User: The target is an Hpt domain-containing protein from Phaeodactylibacter luteus: MPAAKRLKPLPANCNGNITWPPKKGANKPKMSDFEHKKNVLFNLEDLAELVGGDTDMIREILALFLQETPQTLRYLNAAIEQEDYAAMYQAAHKLKSSLKLLKAEAALQLALQTEEEAKKPEERAVGKIRALARALEERTKETIGAIQQSGILQ

The starting binder is a nanobody, numbered sequentially along its chain: QVQLAESGGGLVQAGGSLRLSCAASGRLDDFILLGWFRQAPGKERDFVAGIMLDYDARYYADSVKGRFTITRDNYKNTLYLQMDSLKPEDTAVYYCKGLRGGSSSVAATNVWGQGTLVTVSS

Backbone model:
């Protein structure tokens, strides 16, 4: 049990950028890489750094994300129906935190906007938040699917 | 800008206990992840324990499971590491590290503390 830091390689082949640790030969970023950042479904670099590259902990955190995120989205939708802006803010903040950790940029931007609208609601804010939440759910499900298809949790 | 400051290190006999503190100069709940790392003399820095704050989910390296407990106090903006059943192998400089979530226009940032020395004698 005490074998230090025995790490299984993470899959490198998925819709997300699974690059931790970099396998070899770091390439310089290109402008096209920069322009495609919004299409990244997930990237584990920040997560891996924070857990010292421990792949079992990465898997546990990803499994938690998959388990909890549908519940958080349901909570957000219920908060919208009740026009409960504090609950909307709470749900959007939780999604933002996990999506930022996973670098799921498209979903992250929608969570940020949802959080901002819920924090200082203007007239008709609930309609704006409902539209944002629909898009957020769609993009978050794409990230969930990419994680499931990556083989990381197997 | 937020800073992390560790304290509570010292000399302790094997089998003893210590509690480390990591005081944040800002709100603790702005962090996505907080954790403890340690660096023994001549070795690389190793993960010890971490917490995902929004999930209250705690993670421990195998070498410390059952002996160390990570906790927090949001009122005091402080992260704790309770270290029980200490062994000479636990001798290291212990560092607190966090990933702040940032605002809507700012990327997440890593924050490290300065470290606190723990020495466990036989």
């Amino acid at each position: 049990m005490p074998a230090a830091k025995r790490l299984k390689p993470l899959p490198a082949n998925c819709n997300g950028n699974i690059t931790w640790p970099p396998k070899k030969g770091a390439n310089k970023p290109k402008m096209s890489d920069f322009e495609h950042k919004k299409n990244v479904l997930f990237n584990l670099e920040d997560l891996a750094e924070l857990v010292g590259g421990d792949t079992d902990m990465i898997r546990e955190i990803l499994a938690l994300f998959l388990q909890e995120t549908p519940q958080t989205l349901r909570y957000l939708n219920a908060a919208i129906e009740q026009e409960d802006y504090a609950a909307m803010y709470q749900a959007a903040h939780k999604l933002k935190s996990s999506l930022k950790l996973l670098k799921a940029e498209a979903a992250l931007q929608l969570a940020l906007q949802t959080e901002e609208e819920a924090k200082k609601p203007e007239e008709r804010a609930v309609g704006k938040i409902r539209a944002l939440a629909r898009a957020l759910e769609e993009r978050t499900k794409e990230t969930i699917g990419a994680i499931q298809q990556s083989g990381i949790l197997q | 800008q937020v800073q992390l400051a560790e304290s509570g290190g010292g000399l302790v006999q094997a089998g003893g206990s210590l509690r480390l503190s990591c005081a944040a100069s800002g709100r603790l709940d702005d962090f996505i992840l907080l954790g403890w790392f340690r660096q023994a003399p001549g070795k690389e820095r190793d993960f010890v324990a971490g917490i995902m704050l929004d999930y209250d989910a705690r993670y421990y390296a195998d070498s410390v499971k059952g002996r160390f407990t990570i906790t927090r106090d949001n009122y005091k903006n402080t992260l704790y590491l309770q270290m029980d059943s200490l062994k000479p192998e636990d001798t290291a400089v212990y560092y607190c590290k966090g990933l702040r979530g940032g605002s809507s226009s700012v990327a997440a940032t890593n924050v490290w503390g300065q470290g606190t020395l723990v020495t466990v004698s036989s």

Where do they meet?

Advisor: On a largely helical surface of the target, where hydrophobic Leu50, Val51, Met57, Ile61, Leu64 and Leu101 lie near polar Lys94, Ser97, Ser98 and Lys100. All three binder CDRs and some framework residues take part. The structures are modeled, and every binding effect is a prediction drawn from them.

User: The binder's Leu33, in CDR1, rests on the target's Leu50 and Leu101. Does phenylalanine in its place reduce affinity?

Advisor: No, predicted affinity increases. Phe33 keeps only the Leu50 contact, so the contacts alone don't explain the gain, though a broad ring may cover that leucine better. This design becomes the incumbent, the best so far and the base for further substitutions.

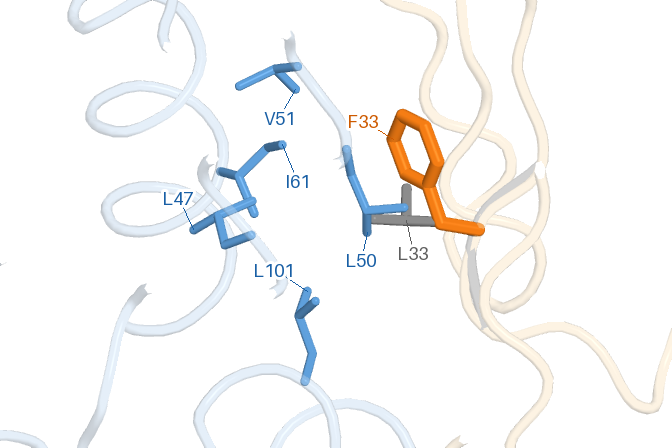
Phenylalanine in place of Leu33 near Leu50, Val51 and Leu101, with the old side chain gray, the new one orange and target residues blue. Throughout, dashed lines are the polar contacts of just the one model drawn; only those that persist from model to model count as bonds in the text.

User: In CDR2, Ala57 grazes the target's Leu64, while in CDR3 the Val106 backbone hydrogen-bonds to its Lys100. Estimate how serine in place of Ala57 and proline in place of Val106 affect binding.

Advisor: They likely improve it, and both carry forward. Ser57 still grazes Leu64. Pro106 loses the hydrogen bond and lightly touches the target's Lys100, Leu108, Gln109 and Leu112. Proline may stiffen the loop, but neither substitution can be credited alone.

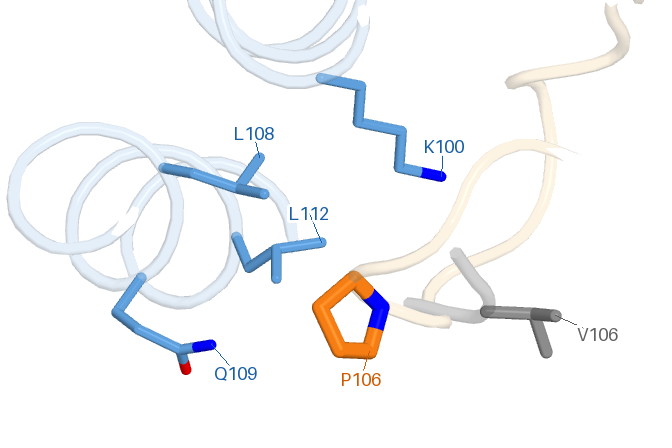
Proline in place of Val106 near Lys100, Leu108, Gln109 and Leu112, with the old binder laid onto the new pose.

User: The binder's Asp54, in CDR2, lies against the target's Lys94 and hydrogen-bonds to Ser97. The Ser105 backbone bonds to the target's Lys100, which Ala108 brushes. Phenylalanine in place of Asp54, with threonine in place of both Ser105 and Ala108, would impair recognition. True?

Advisor: Not true; predicted recognition improves, giving a new incumbent. Phe54 covers the target's Ser97, Ser98 and Leu101. Thr105 keeps the backbone bond, and Thr108 packs against Lys100 and hydrogen-bonds to the target's Asp46. Added nonpolar contact plausibly outweighs lost hydrogen bonds, though the credit is shared.

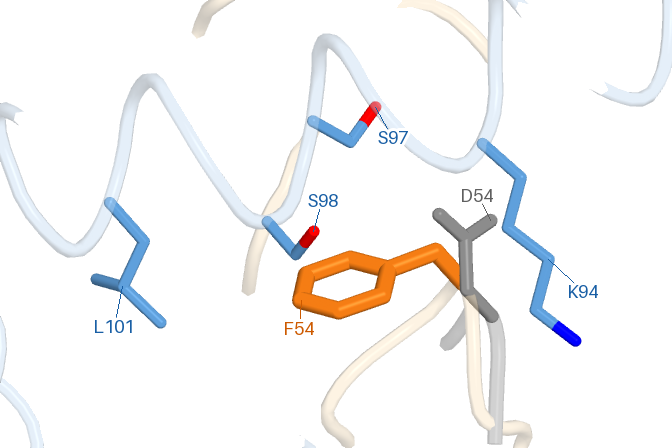
Phenylalanine in place of Asp54 beside Lys94, Ser97, Ser98 and Leu101.

User: The binder's Ile32 sits on the target's Ser97 and Lys100. In CDR3, the Gly102 and Ser103 backbones bond to its Lys96, and Ser103 also to Lys100. Indicate what leucine in place of both Ile32 and Gly102, with proline in place of Ser103, does to binding.

Advisor: The combination preserves predicted binding, so the incumbent stays. Leu32 keeps the same partners, the Leu102 backbone bonds to Lys100, and Pro103 makes no lasting contact. Small gains and losses may cancel.

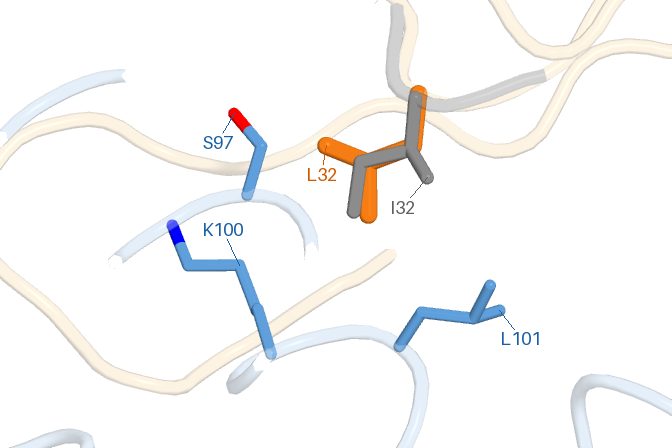
Leucine in place of Ile32 beside Ser97, Lys100 and Leu101.

User: Tyr59 in CDR2 covers the target's Met57, Glu60 and Ile61. The binder's Ser104 skims Leu112, and its Thr105 backbone bonds to Lys100. Do leucine in place of Tyr59, glycine in place of Ser104 and valine in place of Thr105 make a weaker binder?

Advisor: Yes, it is predicted to be weaker, and the incumbent stands. Leu59 loses Met57, Gly104 just reaches the target's Lys96, and Val105 keeps the bond. Reduced coverage at 59 or a looser CDR3 could be responsible.

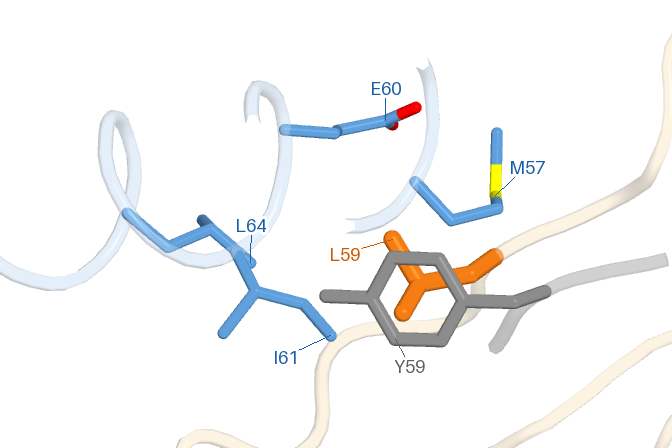
Leucine in place of Tyr59 near Met57, Glu60, Ile61 and Leu64.

User: The binder's Ile32 contacts the target's Ser97 and Lys100, Met52 in CDR2 contacts Ile61 and Leu101, and Ala107 brushes Lys100. Do leucine in place of Ile32, valine in place of Met52 and glutamate in place of Ala107 reduce affinity?

Advisor: No, modeled affinity rises, and all three enter the incumbent. Each keeps its predecessor's partners, so the contacts offer little explanation. Valine may fill the hydrophobic spot with less flexibility than methionine, and glutamate may complement the nearby lysine's charge.

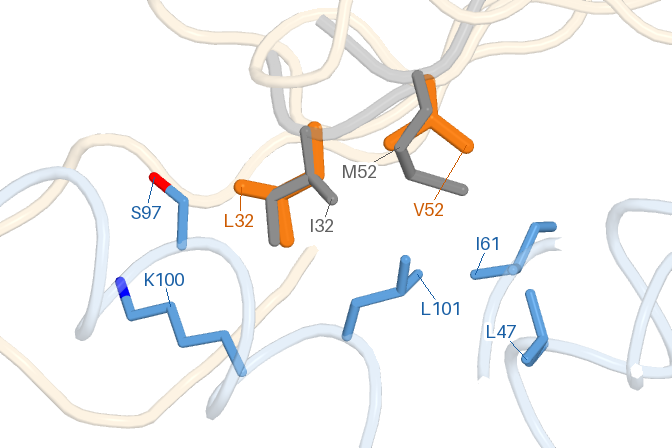
Leucine in place of Ile32 and valine in place of Met52, near Ile61, Ser97, Lys100 and Leu101.

User: Tyr55 in CDR2 lies against the target's Leu64, Phe65, Glu68 and Lys94. The binder's Ser57 grazes Leu64, and Tyr59 covers Met57, Glu60 and Ile61. Estimate the effect of leucine in place of Tyr55, isoleucine in place of Ser57 and phenylalanine in place of Tyr59.

Advisor: They likely impair binding greatly, and are dropped. Ile57 packs against Leu64 and Phe59 keeps tyrosine's partners, but Leu55 only skims Glu68. Lost packing at 55 is the most evident suspect.

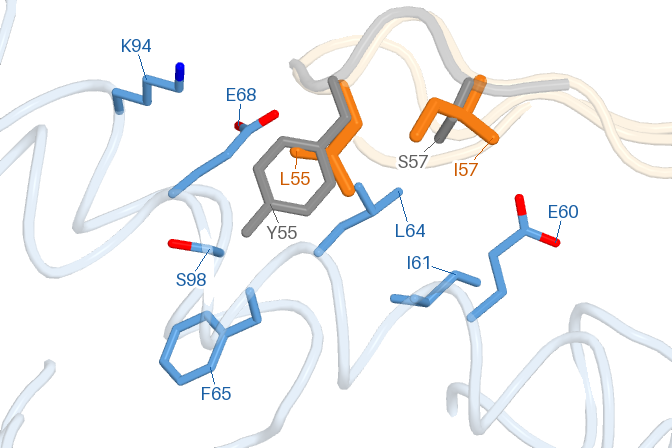
Leucine in place of Tyr55 and isoleucine in place of Ser57, near Leu64, Phe65, Glu68 and Lys94.

User: Asparagine in place of Tyr59 alone, over the target's Met57, Glu60 and Ile61, would impair recognition. True?

Advisor: True, predicted recognition falls sharply, so Tyr59 stays. Asn59 retains only Met57, and the binder's Phe47 and Tyr55 lose the target's Leu50 and Lys94, respectively. A short polar amide probably cannot replace a ring across this mostly hydrophobic patch.

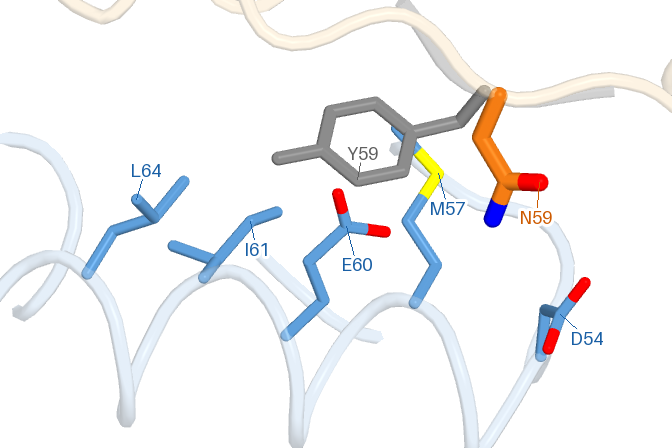
Asparagine in place of Tyr59 near Met57, Glu60 and Ile61.

User: In CDR3, the Gly101 and Thr105 backbones bond to the target's Lys100, and Asn110 brushes its Leu50. Indicate what leucine in place of Gly101, valine in place of Thr105 and glutamine in place of Asn110 do to binding.

Advisor: They lower predicted binding and are set aside. Leu101 of the binder packs against the target's Lys96 and Lys100, while Val105 grazes Leu112 and Gln110 grazes Glu49. Both original bonds vanish, as does that from the binder's Ser103 to Lys96, though Pro106 gains one to Lys100. The loop may no longer fit the lysines as well.

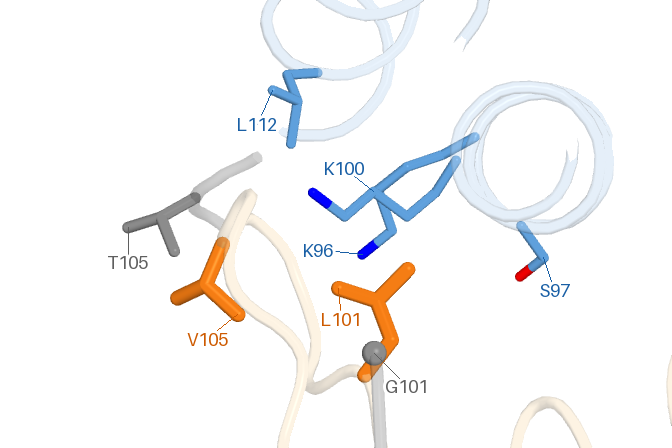
Leucine in place of Gly101 and valine in place of Thr105, near Lys96, Lys100 and Leu112.

User: The binder's Leu32 rests on the target's Ser97 and Lys100, Tyr55 on Leu64, Phe65, Glu68 and Lys94, and Tyr59 on Met57, Glu60 and Ile61. Does glutamine in place of Leu32, with isoleucine in place of both tyrosines, make a weaker binder?

Advisor: Yes, far weaker in the prediction, so the incumbent holds. Gln32 only brushes the target's Lys100 and Leu101, Ile55 loses Phe65 and Lys94, and Ile59 loses Glu60. Packing thins at all three positions, and any could contribute.

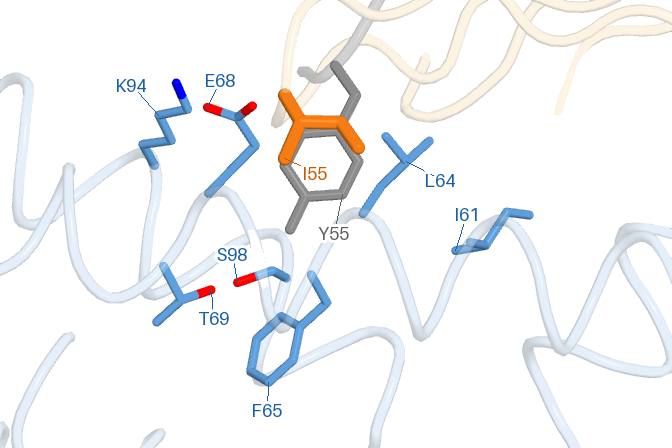
Isoleucine in place of Tyr55 near Leu64, Phe65, Glu68 and Lys94.

User: The binder's Phe33 now touches the target's Leu50 and Val51, and Phe54 touches Ser97, Ser98 and Leu101. Do tryptophan in place of Phe33 and valine in place of Phe54 reduce affinity?

Advisor: No, predicted affinity seems steady, and the incumbent remains. Trp33 keeps Leu50, and Val54 meets the target's Lys94 and Ser97. Both positions may tolerate other hydrophobic shapes, or the effects may offset.

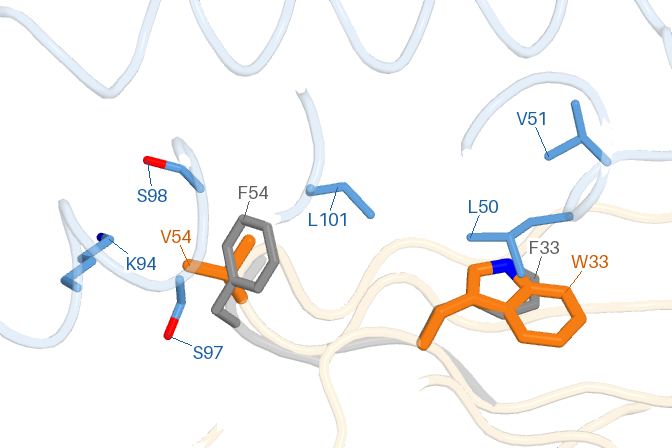
Valine in place of Phe54 and tryptophan in place of Phe33, near Leu50, Val51, Lys94 and Ser97.

User: Estimate the effect of phenylalanine in place of Tyr55, against the target's Leu64, Phe65, Glu68 and Lys94, with aspartate in place of Tyr59, against its Met57, Glu60 and Ile61.

Advisor: They likely impair binding severely, and neither is kept. Phe55 stays well packed, exchanging Lys94 for Ile61. Asp59 holds only Met57 and sits near the target's Asp54. Lost packing and like-charge repulsion make aspartate the likelier cause.

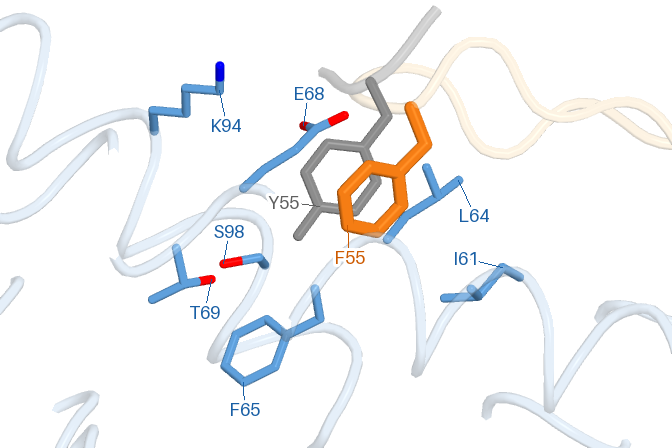
Phenylalanine in place of Tyr55 near Ile61, Leu64, Phe65 and Glu68.

User: Aspartate in place of Ser104, which skims the target's Leu112, would impair recognition. True?

Advisor: Not true; predicted recognition stays about level, so serine remains. Asp104 only brushes the target's Lys96, Leu112, Glu115 and Lys119, suggesting a peripheral position where charge matters little.

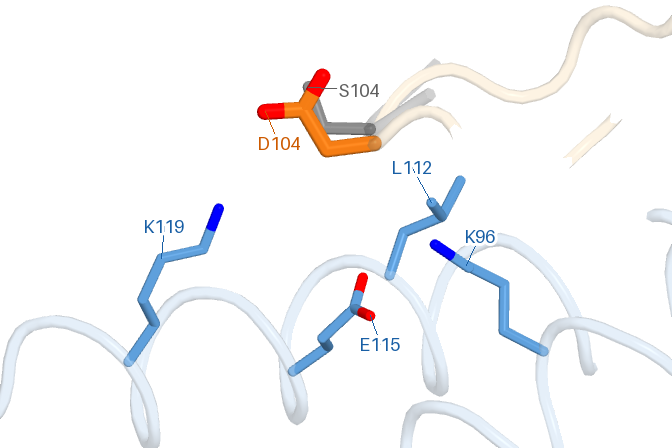
Aspartate in place of Ser104 near Lys96, Leu112, Glu115 and Lys119.

User: Indicate what asparagine in place of Tyr55 alone does to binding, given that ring's contacts with the target's Leu64, Phe65, Glu68 and Lys94.

Advisor: It lowers predicted binding, so Tyr55 stays. Asn55 touches and hydrogen-bonds to Glu68 but loses the other partners. The bond apparently cannot repay the lost packing.

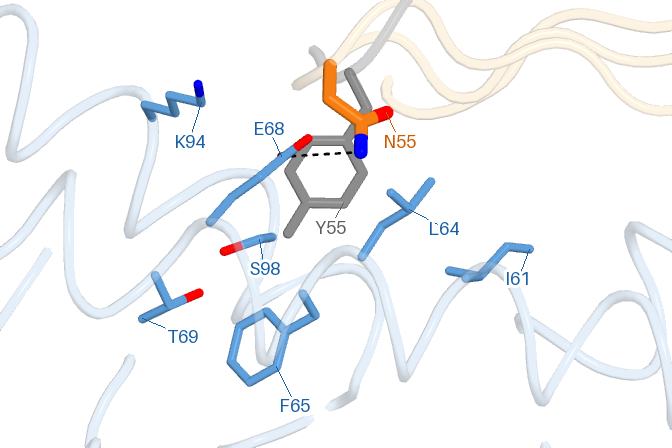
Asparagine in place of Tyr55 near Leu64, Phe65, Glu68 and Lys94.

User: Does tryptophan in place of Phe54, on the target's Ser97, Ser98 and Leu101, make a weaker binder?

Advisor: Yes, it is computed to be weaker, and Phe54 stays. Trp54 keeps those partners and adds Lys94, but the binder's Val52 loses the target's Leu101. The larger ring may disturb neighboring packing.

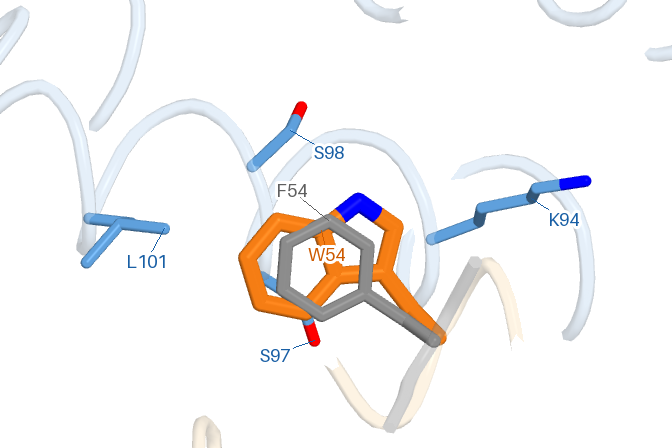
Tryptophan in place of Phe54 beside Lys94, Ser97, Ser98 and Leu101.

User: Take tryptophan in place of Phe54 again, with histidine in place of Tyr55 and valine in place of Ser103. The rings contact the target as before, and the Ser103 backbone bonds to its Lys96 and Lys100. Does affinity fall?

Advisor: Yes, predicted affinity drops steeply, and the incumbent holds. Trp54 reaches the target's Phe65 and Lys94 but loses Leu101. His55 keeps Leu64 and hydrogen-bonds to Glu68, losing Phe65 and Lys94, while Val103 has no stable contact. Losses at 55 and 103 probably compound tryptophan's cost.

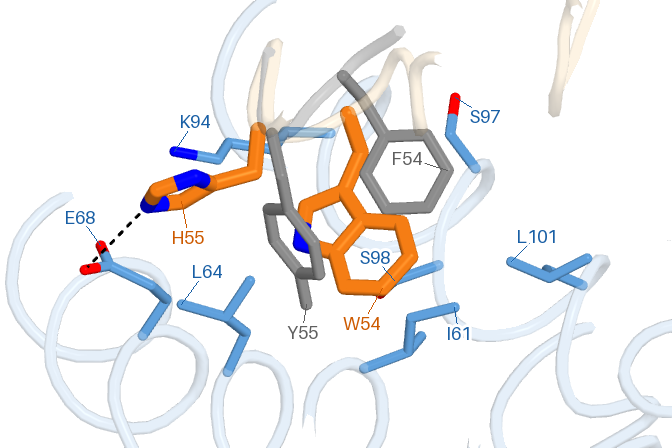
Tryptophan in place of Phe54 and histidine in place of Tyr55, near Leu64, Glu68, Lys94, Ser97 and Ser98.

User: Which design is best overall?

Advisor: The incumbent carrying Leu32, Phe33, Val52, Phe54, Ser57, Thr105, Pro106, Glu107 and Thr108. It has a confidently modeled interface and is predicted to bind far better than the start: QVQLAESGGGLVQAGGSLRLSCAASGRLDDFLFLGWFRQAPGKERDFVAGIVLFYDSRYYADSVKGRFTITRDNYKNTLYLQMDSLKPEDTAVYYCKGLRGGSSTPETTNVWGQGTLVTVSS

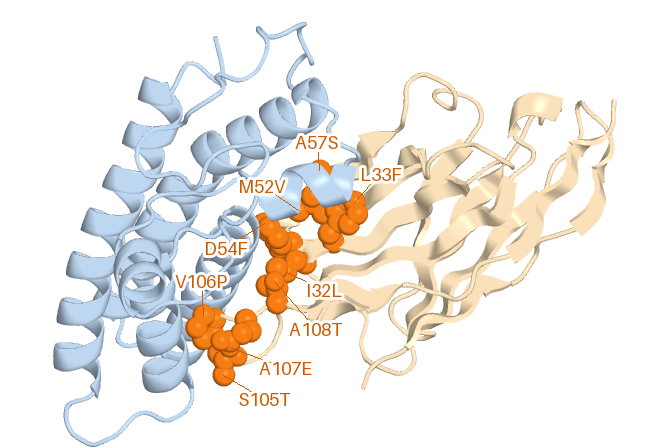
The final complex, with the target pale blue, the binder pale orange and side chains that differ from the start as orange spheres.

User: What does this target want from a binder?

Advisor: The predictions favor broad hydrophobic coverage. Binder Tyr55 spans the target's Leu64, Phe65, Glu68 and Lys94, and Tyr59 spans Met57, Glu60 and Ile61. Every design replacing either fares worse, although phenylalanine is never tried alone there.

They also favor binder Phe33, Phe37, Phe47 and Leu99 around the target's Leu50, compact Val52 against Ile61 and Leu101, Phe54 over Ser97 and Ser98, and an aliphatic residue at 32. CDR3 does well with small residues at 101 to 103, whose backbones bond to the target's Lys96 and Lys100, followed by Thr105, Pro106 and Thr108, though these preferences come from combined substitutions.

The predictions argue against short polar or acidic residues at 59, trading the ring at 55 for a hydrogen bond, tryptophan at 54, and CDR3 changes that cost backbone bonds to the two lysines.